Interviewer: A tyrosine, set among phenylalanines and leucines, marks this site on an SseB protein N-terminal domain-containing protein from Cyanophyceae.

The target's sequence is: MKLKKQLQSLIKEAPEHGVSSIVMEKAITPVLSAFAKQLTHPKYYLITNVDGNWLLTTLSHQERPEQEKTVIYAFATPEDARTFQKNTISKLKIIAIPVTHLLFQVFAIKKIDSIIFLPTPGNLEKGIEISGLELQNTIKKQLQEIRFSIA

The starting binder, a nanobody, is: QVKLEESGGGSVQTGGSLRLTCAASGRTDSRYNVGWFRQAPGKEREFVSGINWEGWILGYADSVKGRFTISRDNAKNTVDLQMNSLKPEDTAIYYCAATKAVVFPTDEEFYKYWGQGTQVTVSS

Predicted structure:
Amino acid sequence: MKLKKQLQSLIKEAPEHGVSSIVMEKAITPVLSAFAKQLTHPKYYLITNVDGNWLLTTLSHQERPEQEKTVIYAFATPEDARTFQKNTISKLKIIAIPVTHLLFQVFAIKKIDSIIFLPTPGNLEKGIEISGLELQNTIKKQLQEIRFSIA
Amino acid sequence: QVKLEESGGGSVQTGGSLRLTCAASGRTDSRYNVGWFRQAPGKEREFVSGINWEGWILGYADSVKGRFTISRDNAKNTVDLQMNSLKPEDTAIYYCAATKAVVFPTDEEFYKYWGQGTQVTVSS
């Protein structure tokens, strides 16, 4: 599904996410579109448990061990996702998700510090990290500009 | 292209401490994640802890939590494993390993560069 159709779907779904259609159309989806253009694929693959909860990776930092960073990985192919989960003892599922819906969920959930996209099939050494905070701040800025224009 | 060399292994009594150092040489301007692995006699090699190039730690094996601490010094190109409150169960060959994988894996198959290993022996 091409990016334009994904964004149109998000605008139609806006009330289901507790967001007005005009906020989704004018503030959120233009920012999601700009980020998605860096990511090459219209969909990515995530790992979930059997209940559909996303697999999260939690890291701590050596200088501030009480601080945690929660990341998720988004893979270009299901095969890449399987390679990453190969040695888990839990049953996990691999789901496909449109890139714009994935970015929207990262913005909406707030518990995810970064999403790391692996856009090159078979190559887990090349990645693009998108900060949840940067995504949120960019959307906030767009919201402020819309409010000033409307007022 | 990255060469890894472990040091600091040896014999200690139960309750003792050792500090292992993994020194990297060769092409060290690249971003590498470093993992410590260990292999006890008759067992498969297992992940102990890992640290990425920015200093983010991928946890610890449950058996070493609270006793082992991983740290990284990029100026010296070293990664250390401080091992406190050692138990006989910690007796193993300890390996450092490196990967450029952007995902931070516990699976040894992702690690392309390996040190020779250093023996740690903990006596009763």

How do they meet?

Designer: The structures are computed rather than measured, so every effect on binding is a prediction too. Numbering runs sequentially along each chain, without an antibody scheme. The binder's CDR2 loop lies along target residues Leu59 to Gln62, while CDR3 reaches the target's Tyr73, the loop around Leu124 and a helix bearing Lys86.

Interviewer: The first step is F104G, in CDR3. The binder's Phe104 hydrogen-bonds through its backbone to target Tyr73. Does the ring matter?

Designer: Removing it is predicted to be harmful. Gly104 loses that bond and only grazes target Phe84. Glycine's flexibility probably makes the backbone harder to hold in place.

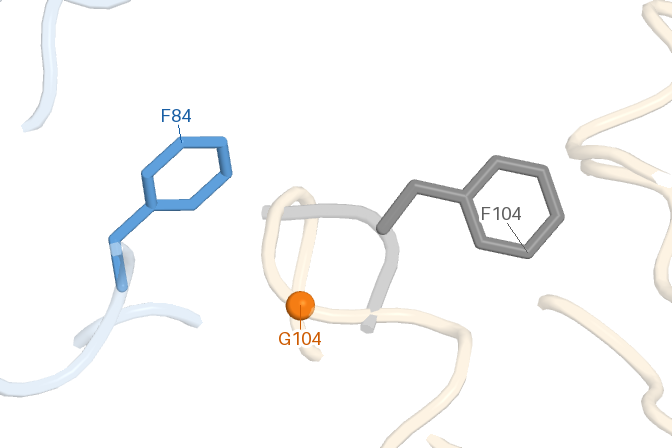
F104G near target Phe84, with the old binder laid onto the new pose, the old side chain gray, the new residue orange and the target blue. Dashes in these pictures mark polar contacts in a single prediction; some don't hold up in repeat predictions, and the text doesn't count them.

Interviewer: Back on the starting design, what about W56N? Trp56, in CDR2, rests against the target's Leu59, Ser60, His61 and Lys69.

Designer: It comes out far behind in the prediction, with no reliable placement on the target. Asparagine is probably too small and polar to cover the surface that tryptophan's rings span.

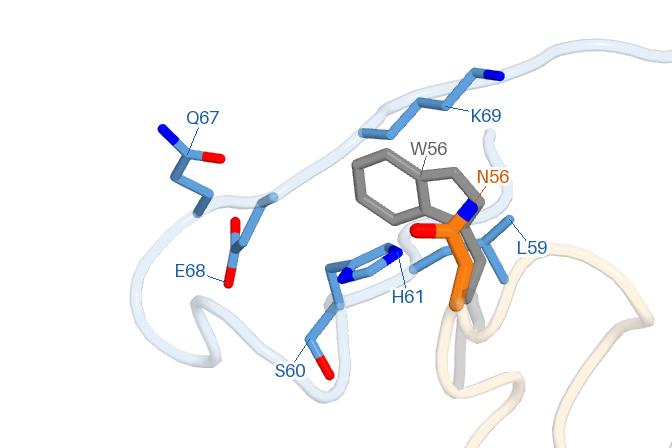
W56N laid onto the earlier pose, with target Leu59, Ser60, His61 and Lys69.

Interviewer: And W56T, replacing the same tryptophan on that patch with threonine?

Designer: The predicted effect is strongly negative, and no convincing complex emerges. Threonine suits strands, but its short branch presumably cannot reach across from the target's Leu59 to Lys69.

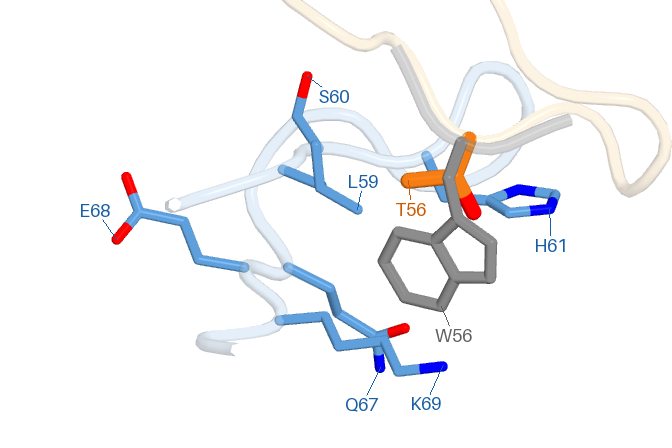
W56T laid onto the earlier pose, beside target Leu59 to His61 and Gln67 to Lys69.

Interviewer: A101P changes a CDR3 alanine that lightly brushes target Leu124 and Glu125. What happens?

Designer: It is predicted to be very harmful, leaving the binder's position uncertain. Proline restricts the backbone and may distort the neighboring Val102, whose backbone bonds to target Leu124.

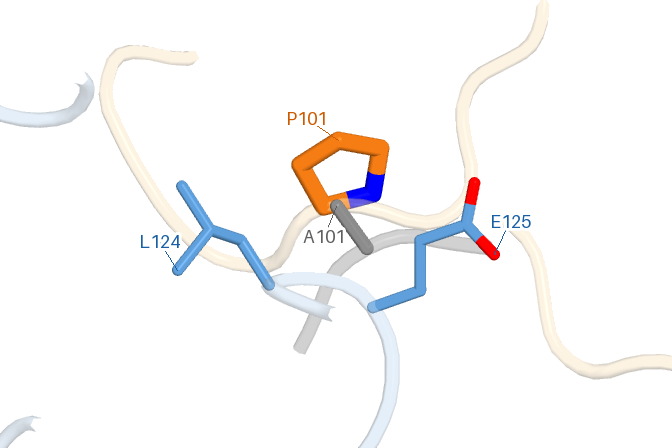
A101P with target Leu124 and Glu125.

Interviewer: How does L58V fare? The binder's Leu58, in CDR2, leans on target Leu59.

Designer: It comes out behind in the prediction. Valine still touches Leu59, but being shorter and branched nearer the backbone, it may fit less snugly.

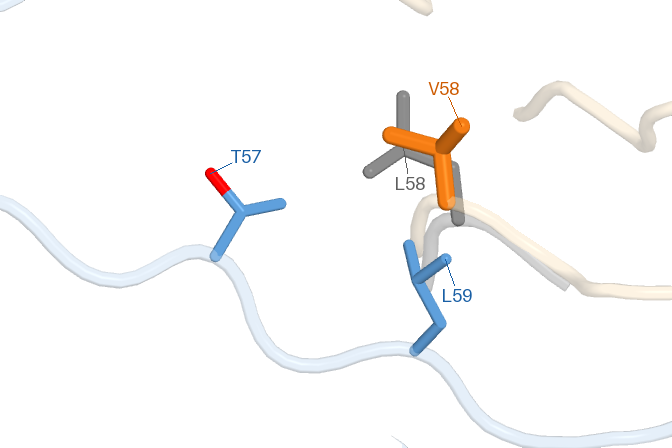
L58V with target Thr57 and Leu59.

Interviewer: G55N adds a side chain in CDR2, where Gly55 shares a backbone hydrogen bond with target Gln62. What is the result?

Designer: The predicted effect is negative. Asn55 keeps the bond and adds contact with target His61 and Gln62, so the contacts don't explain it. Perhaps this turn needs a shape that glycine adopts more easily.

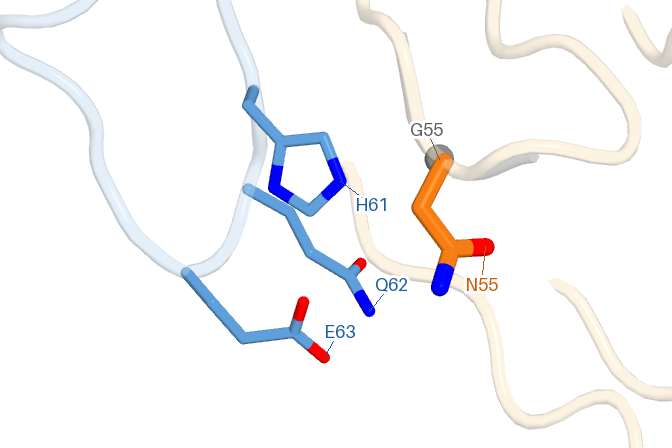
G55N with target His61, Gln62 and Glu63.

Interviewer: What about L58T, at the binder leucine that meets target Leu59?

Designer: That falls far behind in the prediction, without a dependable binding arrangement. Threonine resembles valine in shape but carries a hydroxyl, which suggests that polarity adds to the cost of shortening this side chain.

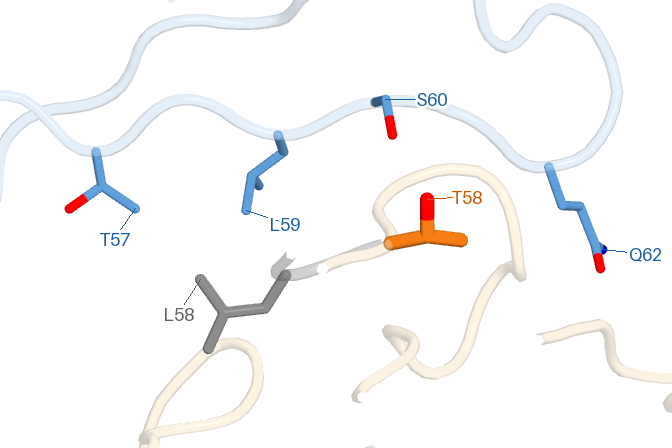
L58T laid onto the earlier pose, with target Thr57, Leu59, Ser60 and Gln62.

Interviewer: I51H replaces the CDR2 isoleucine lying against target Gln62. How does histidine do?

Designer: It is predicted to be very harmful, and the binder finds no clear position. A polar ring may fit poorly where isoleucine probably supports CDR2 as well as touching the target.

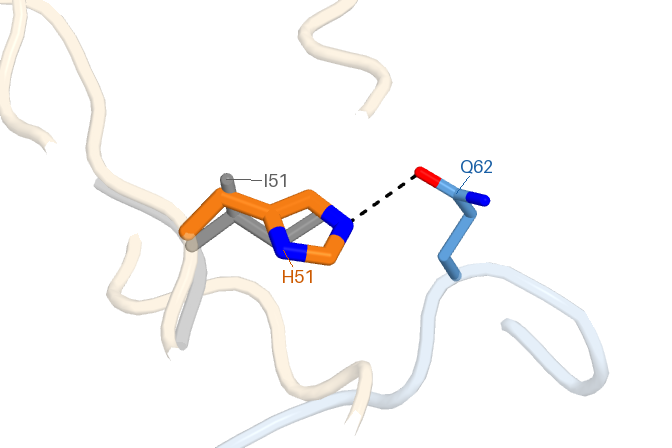
I51H with target Gln62.

Interviewer: W56L puts a hydrophobic residue where the binder's tryptophan covers target Leu59 to His61 and Lys69. What follows?

Designer: The predicted effect is strongly negative, with no trustworthy picture of the complex. Hydrophobicity alone seems insufficient, since leucine lacks tryptophan's broad, flat face.

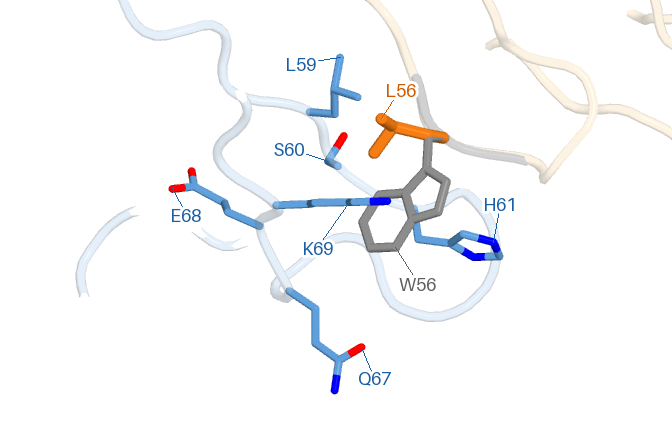
W56L laid onto the earlier pose, with target Leu59, Ser60, His61 and Lys69.

Interviewer: And E54N? Glu54, in CDR2, hydrogen-bonds to target His61 through its backbone.

Designer: It comes out behind in the prediction. Asn54 makes the same bond, so the contacts offer no explanation.

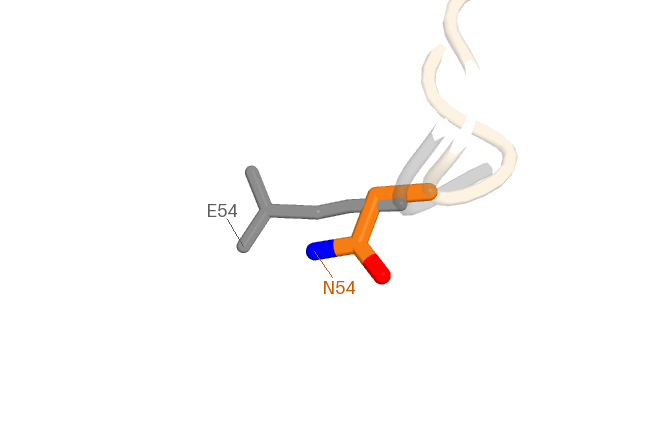
E54N, with no target residue close enough to draw.

Interviewer: W56Q tries glutamine in place of the tryptophan beside target His61 and Lys69. How does that compare?

Designer: It is predicted to be very harmful, and the binder cannot be placed reliably. With asparagine, threonine and leucine faring likewise, the likely need is a large aromatic surface.

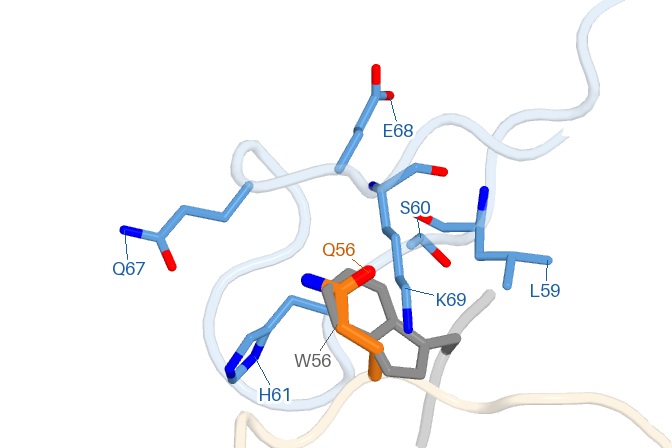
W56Q with target Leu59, Ser60, His61 and Lys69.

Interviewer: V102E is in CDR3. Val102 contacts target Leu118, Glu125 and Lys126, and pairs backbones with Leu124. What does a charge do there?

Designer: It lands far behind in the prediction, with no settled interface. Glutamate would probably be partly buried beside Leu118 and repelled by Glu125. The starting design is still the running best.

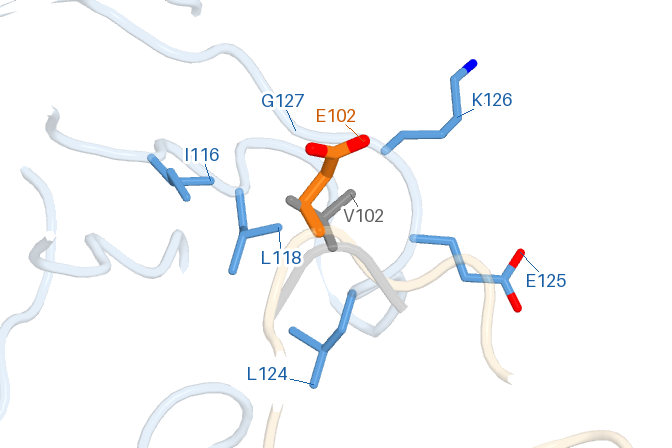
V102E with target Ile116, Leu118 and Leu124 to Gly127.

Interviewer: A101L returns to the binder alanine that skims target Leu124 and Glu125. What does leucine do?

Designer: It is predicted to be helpful and joins the running best. Leu101 settles against target Leu124. The binder's Phe110 trades its contact with Leu124 for target Asn87, and its Lys112 loses a salt bridge to target Glu125. Packing leucine against leucine apparently outweighs those losses, without proline's backbone constraint.

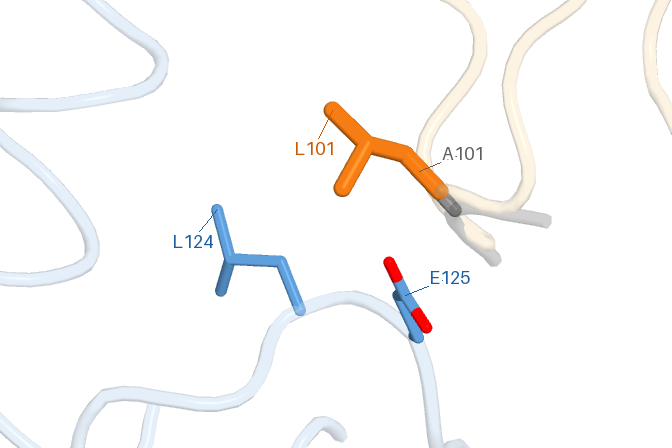
A101L with target Leu124 and Glu125.

Interviewer: On that design, F110L alters the CDR3 phenylalanine now resting on target Thr83 and Asn87. How does it go?

Designer: It comes out ahead in the prediction and is kept. Leu110 only just reaches Thr83, so the contacts don't account for the gain. Possibly the ring is an awkward fit once Leu101 is present.

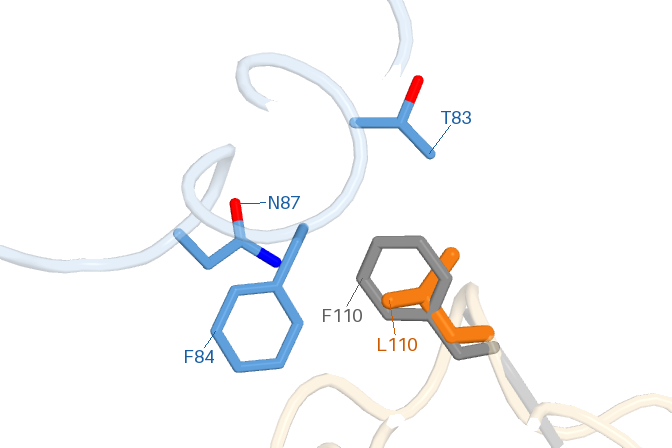
F110L with target Thr83, Phe84 and Asn87.

Interviewer: N33I is added to those two replacements. Asn33, in CDR1, has no consistent contact with the target. Is there any effect?

Designer: The predicted effect is positive, making this the running best. Ile33 has no consistent target contact either, but the binder's Phe104 now meets target Leu59, while its Val102 loses touch with target Lys126 and Gly127. The isoleucine may act indirectly, adjusting how CDR3 sits.

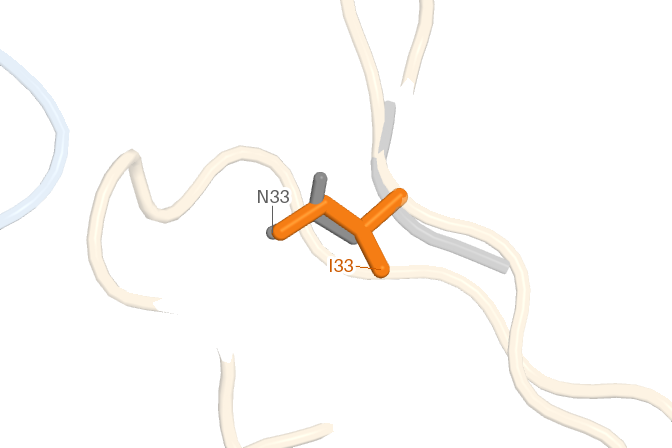
N33I, with no target residue near enough to show.

Interviewer: What about E109L? Glu109, in CDR3, forms a salt bridge with target Lys86.

Designer: It comes out far behind the running best in the prediction and is dropped. The binder docks differently, with Leu109 against target Arg147 and Ile150. The salt bridge probably helps set the original orientation, and an exposed leucine may favor another surface.

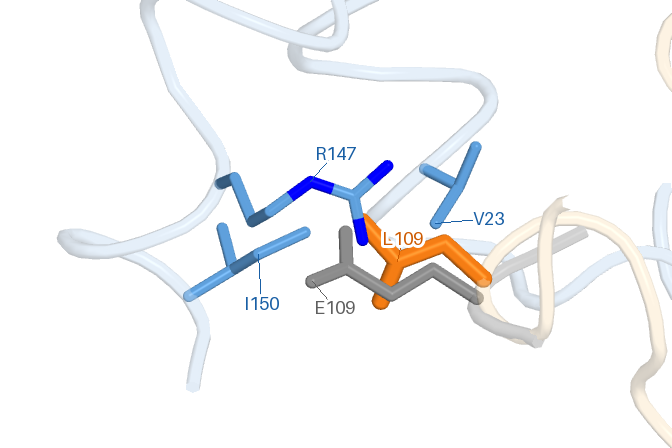
E109L with target Val23, Arg147 and Ile150, the old binder laid onto the new pose.

Interviewer: Which design is best overall?

Designer: N33I/A101L/F110L, which comes out far ahead of the start in the prediction and has a confidently modelled interface.

Its sequence is: QVKLEESGGGSVQTGGSLRLTCAASGRTDSRYIVGWFRQAPGKEREFVSGINWEGWILGYADSVKGRFTISRDNAKNTVDLQMNSLKPEDTAIYYCAATKLVVFPTDEELYKYWGQGTQVTVSS

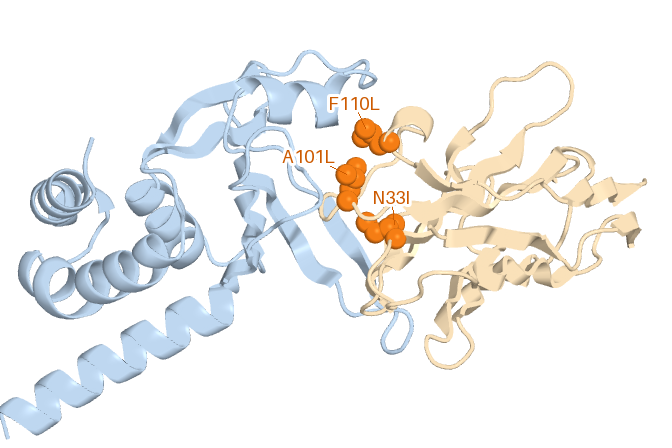
The whole final complex, target pale blue and binder pale orange, with the N33I/A101L/F110L side chains as orange spheres.

Interviewer: So what does this target want from a binder?

Designer: The predictions favor a CDR2 that pairs its backbone, through Gly55 and Ile57, with the target's Gln62 and Ser60. Around that pairing they favor a broad aromatic at binder position 56, hydrophobic Ile51 and Leu58, and glutamate over asparagine at 54.

In CDR3 they favor a hydrophobic run: Leu101 on target Leu124, Val102 on Leu118, Val103 among Tyr73, Phe75 and Phe84, and Phe104 on Leu59. Beside it, the binder's Glu109 pairs with target Lys86, and its Asp107 hydrogen-bonds to target Asn87, although no step tests Asp107 or Val103. Binder positions with little direct contact matter too, with isoleucine preferred at 33 and leucine at 110.

The predictions argue against shrinking the binder's Trp56 or Leu58, putting polar groups at 51, 58 or 102, or making Glu109 hydrophobic. They also disfavor replacements likely to disturb the backbone near its hydrogen bonds to the target: asparagine at 55, proline at 101 and glycine at 104.